# Side-chain swaps in a minibinder for adenosylmethionine decarboxylase

The target is adenosylmethionine decarboxylase from Vibrionaceae.

Target sequence: MDSRGYHYLIDIKTESPHLNNEKALKDNFNDILNESEFNVVGFLDKKFEGGGGGVTGVFLLSESHLSYHTYPENNYISIDLYTCGKEPKNEDLNKIKIAFSPIEKINISRVERGINGTETKTS

Starting minibinder: GKELDAKLENYDRQIKAARKALKILDKAEENAEKSLENYGSEIRGTKYALEDSESGNYSDDIKIYKKIEKELLEKRKKVEEEKKKQ

A model of the two together, with the target as the first chain:
């Protein structure tokens, strides 16, 4: 059994009004995760007083984790979803987009992790 | 209280976003149909029918956003009912 994992790196520039709102961030991600195939085991967050009140949150999942960092002054959130085996479905990603609408710009990168997943393409 | 009001406002914002996405997808599907009709009548080999990444199946995206809207409406209804019990 390979130690495969997938790292989804999601960067969003957004006009969402909730980037400094710990509870709204937690509730939105908690809804998305509970409606997905991922299982939430725990959660921790921290709101920082400097700047625009940026929030860092981390969900511990039974097989993985999801974390986020917000930068309200930059209208920006970074989201890391690291999974062992399972990957988010399109529905899960679309729910993230809806939660952070209106979106100005979004980038999603997928990186394979593990011994068999870290392949550099050689020509 | 105010907690439940904030949840309702958040669901309303997301429902509006889902509905806006559905309007955009419905319009894009209509425009794609018109483009395919024009492309089909122009046999002259114009190869502008580039496949949009998701445009080849707008109906799948529409189904997803309709499901999302329905789920948001259901969650909003539960919060409204909870608020009325206070």
């Amino acid at each position: 059994m390979d130690s495969r994992g997938y790292h989804y790196l999601i960067d969003i520039k957004t006009e969402s009004p909730h980037l400094n709102n710990e509870k709204a961030l937690k509730d939105n991600f908690n809804d998305i995760l509970n409606e997905s195939e991922f299982n939430v085991v725990g959660f921790l967050d921290k709101k920082f007083e400097g700047g625009g009140g940026g929030v860092t949150g981390v969900f511990l999942l039974s097989e993985s984790h999801l974390s986020y960092h917000t930068y309200p002054e930059n209208n920006y959130i970074s989201i890391d979803l690291y999974t062992c085996g399972k990957e988010p479905k399109n529905e899960d990603l679309n729910k993230i987009k809806i939660a952070f609408s209106p979106i100005e710009k979004i980038n999603i990168s997928r990186v394979e992790r593990g011994i068999n997943g870290t392949e550099t393409k050689t020509s | 209280g105010k907690e439940l009001d904030a949840k309702l406002e958040n669901y309303d914002r997301q429902i509006k976003a889902a509905r806006k996405a559905l309007k955009i997808l419905d319009k894009a599907e209509e425009n794609a149909e018109k483009s395919l009709e024009n492309y089909g009548s122009e046999i002259r080999g114009t190869k502008y029918a580039l496949e949009d990444s998701e445009s080849g199946n707008y109906s799948d995206d529409i189904k997803i956003y309709k499901k999302i809207e329905k789920e948001l409406l259901e969650k909003r209804k539960k919060v409204e009912e909870e608020k009325k019990k206070q």

Every structure and change in binding described here is a computer prediction, with nothing measured at the bench.

## Design 1: I68M

Swapping I68 for methionine in the binder's second helix is predicted to be severely damaging. The isoleucine rests against target N94 and K95, whereas the methionine variant cannot be placed reliably on the target. Both side chains are hydrophobic, so the site may prefer a compact, branched shape to a long, flexible one. The starting minibinder remains the parent sequence, the best so far and the basis for the next swap.

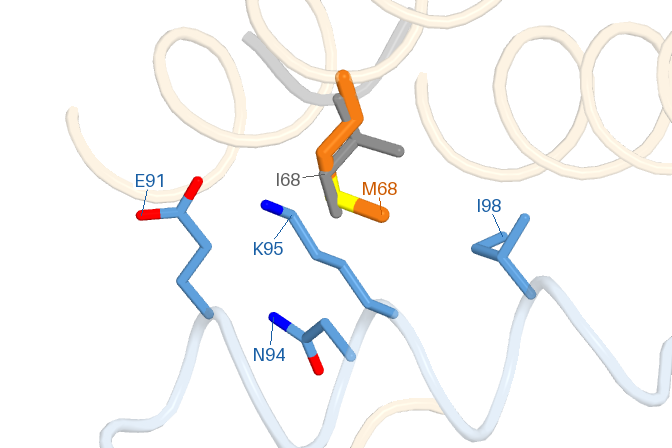
I68M beside target E91, N94, K95 and I98, with the old side chain in gray, the new one in orange and target residues in blue. Here and below, any dashes link polar atoms that lie close in one sampled model; a bond that most other predictions lack is treated as absent in the text.

## Design 2: S41E

S41E, in the binder's loop, is computed to be unfavorable and is dropped. Neither serine nor glutamate makes lasting contact with the target. Elsewhere, binder A17 comes to rest against target I98, but that gain does not explain the decline.

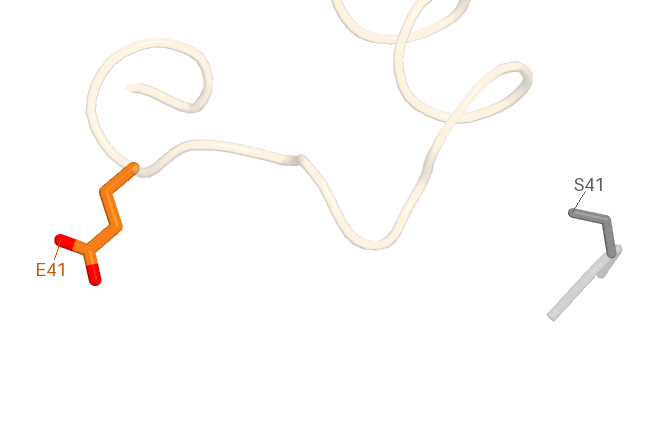
S41E, with the old binder laid onto the new pose and no target residue near enough to draw.

## Design 3: D61V and V79A

Together, D61V and V79A in the second helix are expected to reduce affinity sharply. Neither original residue steadily touches the target, yet the variant has no dependable bound arrangement. An effect on the binder's own fold is possible, though neither swap can be singled out. The parent sequence stands.

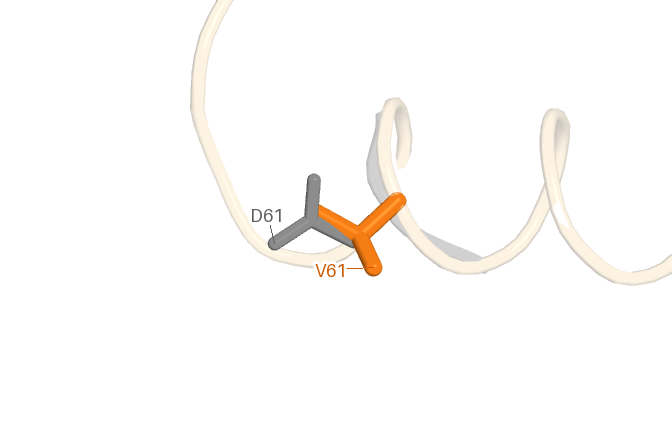
D61V, with the variant laid onto the earlier pose and no target residue within drawing range.

## Design 4: N10T

In the first helix, N10T is computed to be highly unfavorable and is discarded. Binder N10 lies against target H18 and hydrogen bonds to both H18 and N28. With threonine, the binder's placement becomes uncertain. Threonine is also polar, but it is shorter and branches next to the backbone, so it probably cannot reproduce the reach of the asparagine amide.

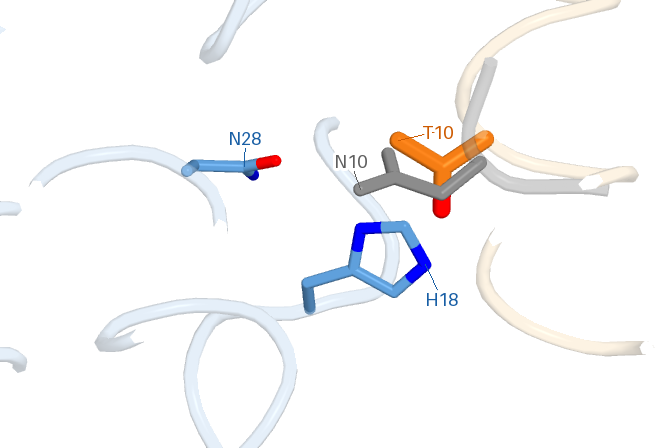
N10T near target H18 and N28, with the variant laid onto the earlier pose.

## Design 5: R13Q

The first-helix swap R13Q is predicted to be tolerated, with essentially no change. Arginine touches target P17 and hydrogen bonds to H18 and the backbones of A99 and S101. Glutamine keeps all of this except the A99 bond, which suggests that the positive charge is dispensable here. With no gain, the parent sequence keeps its arginine.

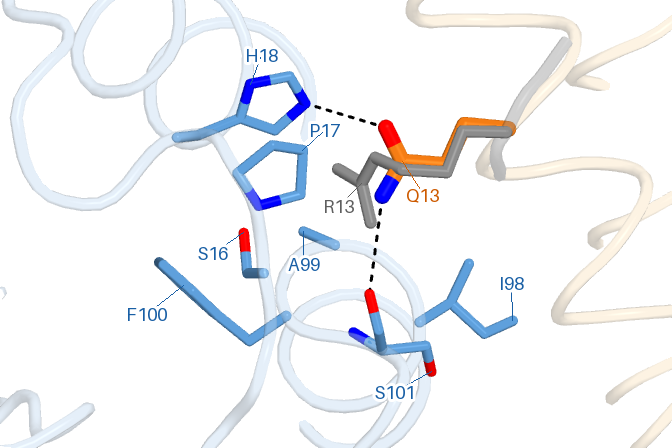
R13Q among target residues including P17, H18, A99 and S101.

## Design 6: K7A and Y65F

Pairing K7A in the first helix with Y65F in the second is expected to reduce affinity greatly, so neither is kept. Alanine gives up the lysine's glancing contact with target D27. Phenylalanine still sits against target N94 and I98, but lacks the hydroxyl through which tyrosine hydrogen bonds to N94. That missing bond is a plausible cause, although K7A may contribute.

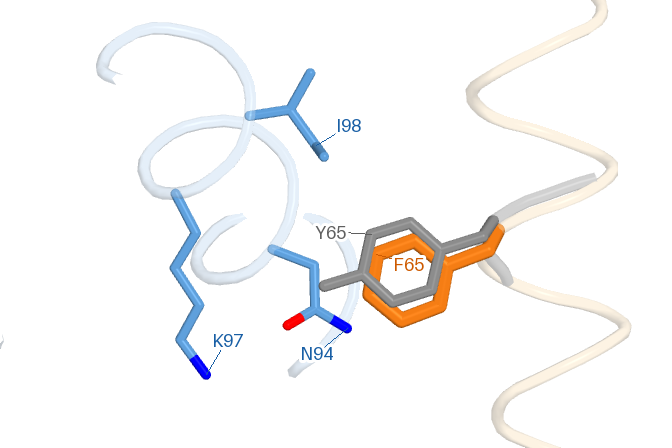
Y65F next to target N94, K97 and I98.

## Design 7: Q14I and K75N

Q14I and K75N, one in each helix, are predicted to be very damaging and are set aside. In the parent sequence, Q14 hydrogen bonds to target N28 while touching I98 and A99, and binder K75 forms salt bridges with target D31 and E35. The variant yields no trustworthy complex. Isoleucine's side chain cannot hydrogen bond and asparagine has no charge, so either swap could be responsible.

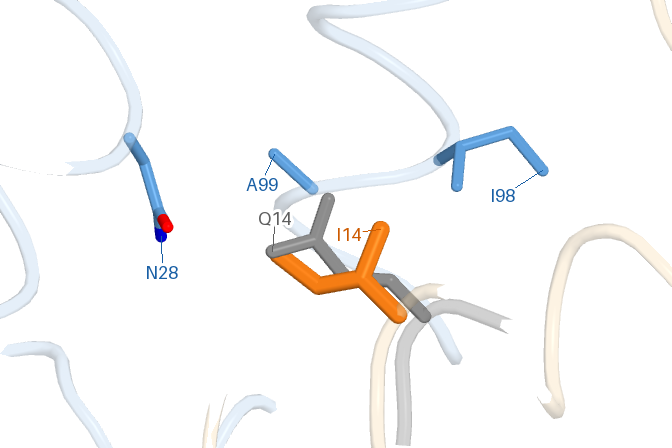
Q14I with target N28, I98 and A99.

## Design 8: R13Y, A21V and A32G

Combining R13Y and A21V in the first helix with A32G in the loop is computed to be favorable. The tyrosine lies against target P17, H18 and S101, keeping the hydrogen bond to the S101 backbone but losing those to H18 and A99. Binder V21 just reaches target I98, while position 32 stays out of contact.

Elsewhere, binder A17 meets target I98, binder A49 meets target K97, and binder R44 forms a salt bridge with target E15. Binder N10 loses its hold on target H18. The added loop contacts may help, but no single swap can take the credit. All three enter the parent sequence.

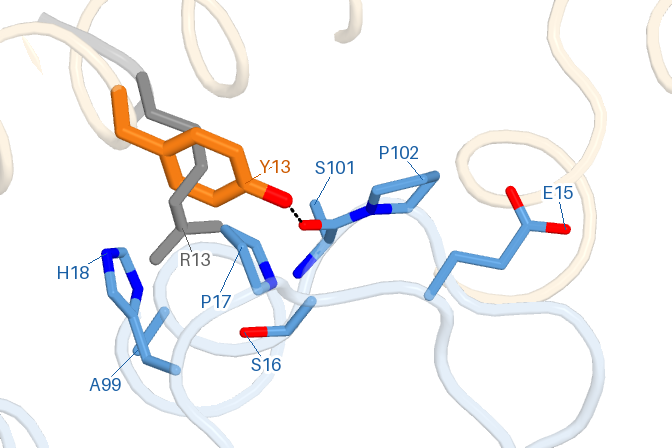
R13Y surrounded by target residues including P17, H18, A99 and S101.

## Design 9: Q14K

Q14K is expected to leave affinity about where it is, and is not adopted. Like glutamine, lysine hydrogen bonds to target N28 and touches I98 and A99, and it also leans on N28. A long side chain with a hydrogen-bonding tip seems to suffice at this first-helix position. Meanwhile, binder K75 trades its salt bridge with target D31 for simple contact.

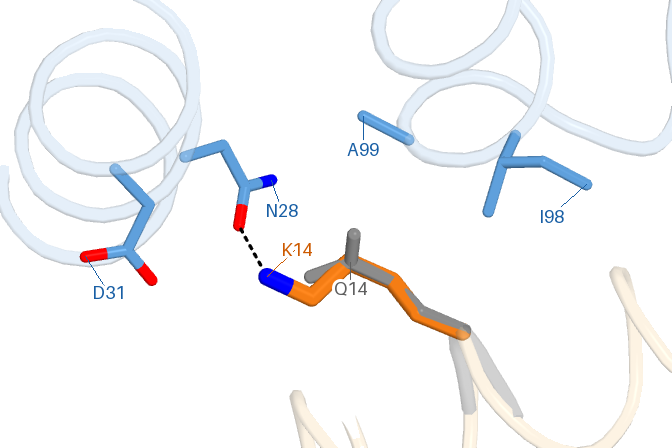
Q14K alongside target N28, D31, I98 and A99.

## Design 10: Y13R and K20E

The first-helix swaps Y13R and K20E are predicted to be advantageous. The restored arginine gives up tyrosine's packing against target H18 and S101, stays against P17, and hydrogen bonds to the backbone of A99 as well as S101. Position 20 has no stable target contact before or after.

In the loop, binder K47 now touches target P102 and makes a backbone-to-backbone hydrogen bond with I103, while binder R44 loses its salt bridge to target E15. Binder K75 also settles against target D31. The backbone pairing may underlie the gain, but the swaps' contributions cannot be separated. Both are carried forward.

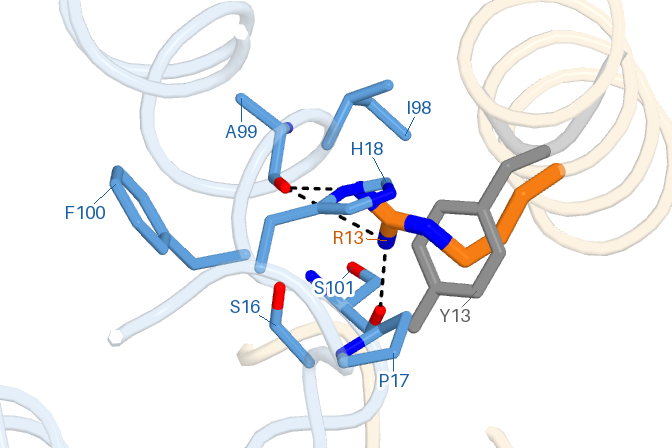
Y13R facing target residues including P17, H18, A99 and S101.

## Design 11: V21F, E51Y and K75T

This design combines V21F in the first helix, E51Y in the loop and K75T in the second helix, and is computed to be strongly unfavorable. Phenylalanine contacts target K97 and I98 where valine only grazed I98, and tyrosine turns a faint contact with K97 into a hydrogen bond. Threonine, however, loses the salt bridges to target D31 and E35.

The binder also shifts. Its loop leaves target S101, P102 and I103 and picks up target Y8, N90 and I106. The new contacts apparently do not make up for the lost ones, and the parent sequence is unchanged.

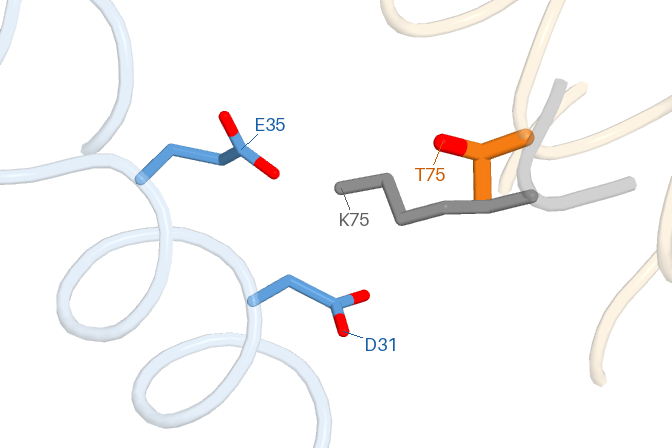
K75T opposite target D31 and E35.

## Design 12: S55N

S55N, a loop swap, is expected to enhance affinity and joins the parent sequence. Neither serine nor asparagine holds a contact with the target, so the interface offers no direct explanation. Asparagine is comfortable in turns and might favor a useful loop shape, but that is conjecture.

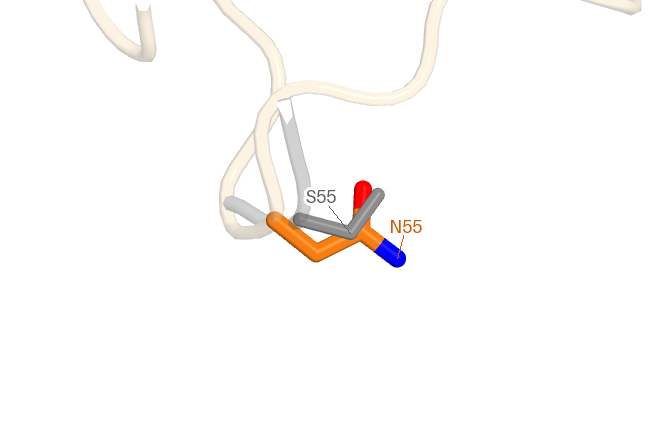
S55N, with no target residue close enough to show.

## Design 13: Y11S and E51K

Y11S in the first helix and E51K in the loop are predicted to be highly damaging, and both are dropped. In the parent sequence, Y11 hydrogen bonds to target D31 and binder E51 now forms a salt bridge with target K97. Neither replacement engages the target. Serine is probably too short to span the gap, and lysine brings a positive charge toward another lysine. Either could account for the result.

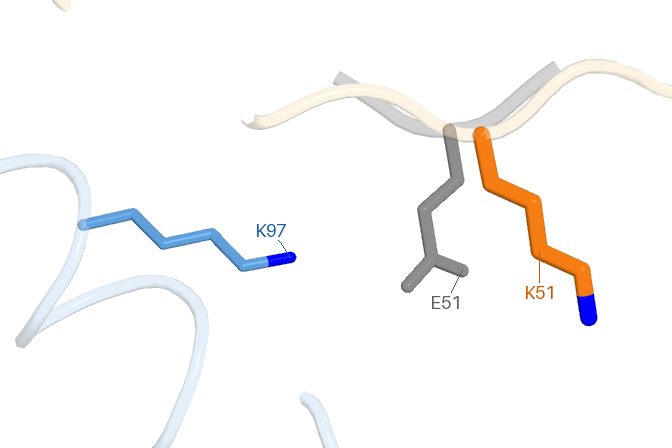
E51K and target K97.

## Design 14: T46Y, A49K and I64N

The loop swaps T46Y and A49K, with I64N in the second helix, are expected to reduce affinity substantially. Tyrosine only skims target P102, I103 and E104, much as threonine skimmed I103. Binder N64 keeps the contact with target E91 and adds a hydrogen bond to N94.

Binder K49 still touches target I106 but loses alanine's contact and backbone hydrogen bond with target K97. Binder E51 also lets go of K97, and binder A17 leaves target I98. Placing a positive charge near K97 may again be costly, though it is not tested alone. None of the swaps is kept.

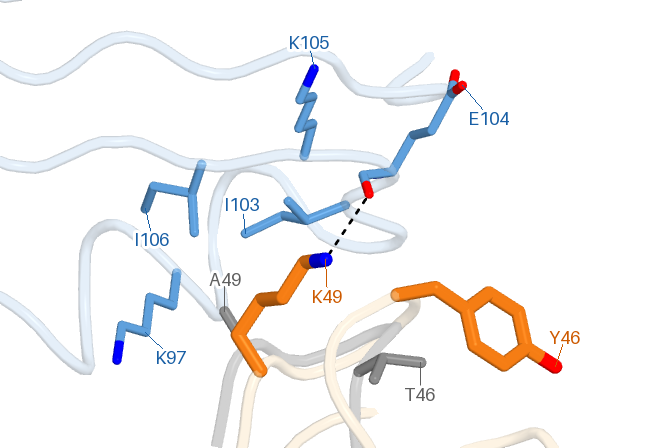
A49K and T46Y near target K97, I103, E104, K105 and I106.

## Design 15: T46V

On its own, T46V is computed to be unfavorable, so threonine stays. The light contact with target I103 disappears. Next door, binder K47 loses its contact with target P102 and its backbone bond to I103, while binder Y48 moves from target S101 to I103. Valine is nearly the same shape as threonine, so the cost probably comes from this rearrangement of its loop neighbors.

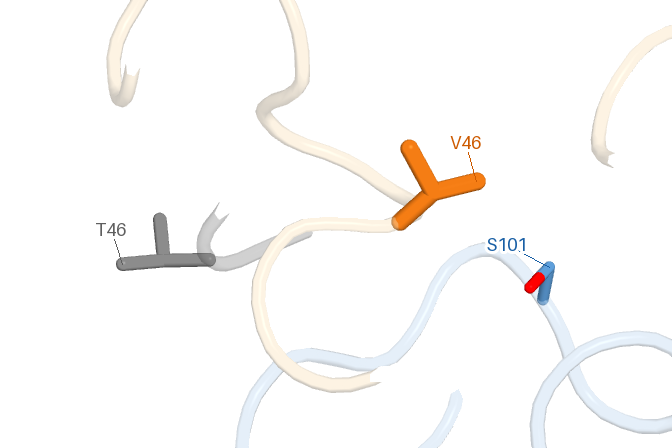
T46V near target S101, with the old binder laid onto the new pose.

## Design 16: N10Y, Y48H and K75R

N10Y, Y48H and K75R, spread over both helices and the loop, are predicted to be severely damaging and are not retained. In the parent sequence, N10 touches target H18 and hydrogen bonds to N28, binder Y48 rests on target S101, and binder K75 pairs with target D31 and E35. No reliable binding mode emerges for the variant. Arginine preserves the charge, and a bulky ring may fit poorly at position 10, but the cause remains unresolved.

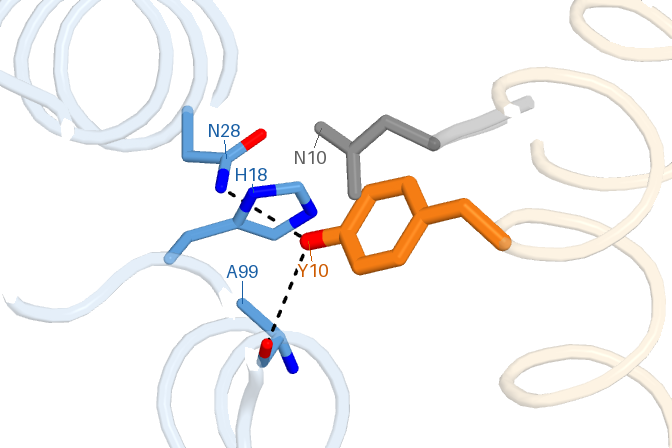
N10Y with target H18, N28 and A99.

## Design 17: A18V and Y65V

Placing a valine in each helix, through A18V and Y65V, is computed to be very unfavorable. Binder V18 makes fuller contact with target I98 than alanine did, but V65 loses the tyrosine's hydrogen bond to target N94 and its packing against N94 and I98.

Binder A17 and K47 also lose their contacts, while binder Y48 gains target K97 and binder I68 gains target E91 and I98. Together with design 6, this suggests that Y65 matters, although both tests include another swap. The parent sequence stands.

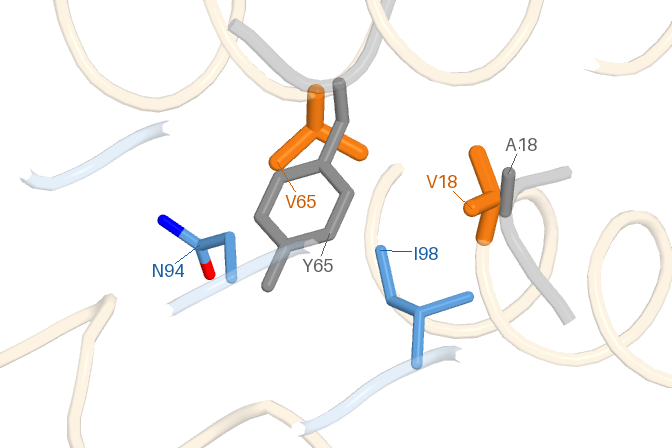
Y65V and A18V around target N94 and I98.

## Design 18: A17I, A18F and I68N

A17I and A18F in the first helix, joined by I68N in the second, are expected to reduce affinity steeply and are discarded. Both enlarged side chains press against target I98, and binder I17 also reaches target S101. Binder N68 abandons target N94 and K95 for E91. Binder Q14, K67 and K75 lose their packing against target A99, E91 and D31, respectively. Crowding near I98, the loss of isoleucine's fit at position 68, or both may be responsible.

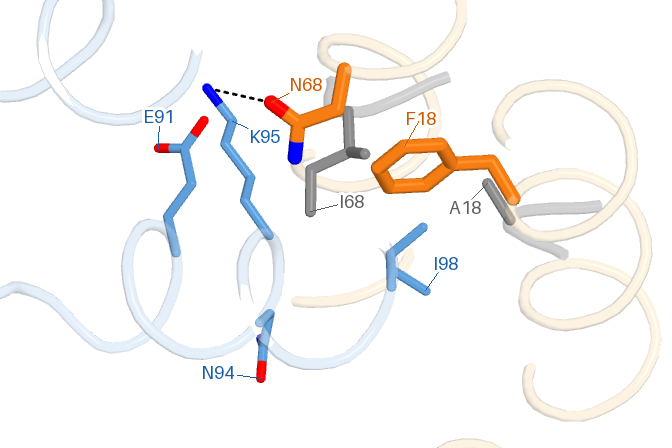
I68N and A18F beside target E91, N94, K95 and I98.

## The final sequence and what the target wants

The best design overall is design 12, which is predicted to bind far better than the start and has a confidently modelled interface. It carries K20E, A21V, A32G and S55N.

Final sequence: GKELDAKLENYDRQIKAAREVLKILDKAEENGEKSLENYGSEIRGTKYALEDSENGNYSDDIKIYKKIEKELLEKRKKVEEEKKKQ

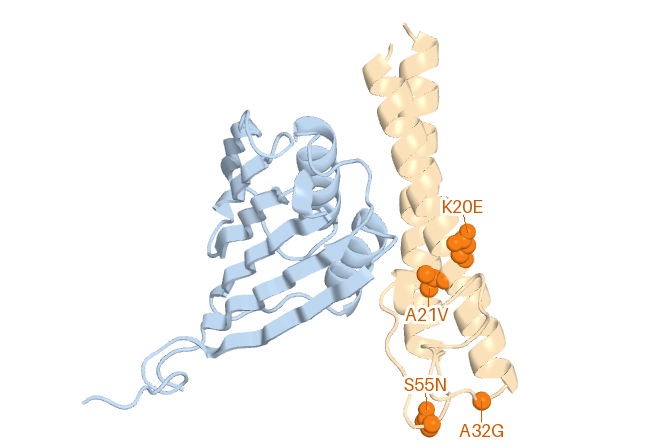
The final complex, with the target in pale blue, the binder in pale orange and side chains that differ from the start as orange spheres.

None of the retained swaps makes a firm target contact, so their benefit is probably indirect. On the binder's first helix, the predictions favor hydrogen-bonding side chains with enough reach: N10 and Q14 for target N28, and Y11 for target D31. Position 14 also accepts lysine. Position 13, which meets target P17 and the S101 backbone, accommodates arginine, glutamine and, alongside other swaps, tyrosine.

On the second helix, they favor tyrosine at 65 against target N94 and I98, and isoleucine at 68 against target N94 and K95. Complementary charges surround this patch, with binder K67 meeting target E91, binder E71 meeting target K95, and binder K75 meeting target D31 and E35. In the loop, they favor threonine at 46, a shape that pairs the K47 backbone with target I103, and a small A49 and acidic E51 beside target K97.

The predictions argue directly against N10T and I68M, and less strongly against S41E and T46V. Combined swaps also suggest avoiding positive charge near target K97, extra bulk at binder positions 17 and 18, and the replacement of binder Y65 or K75.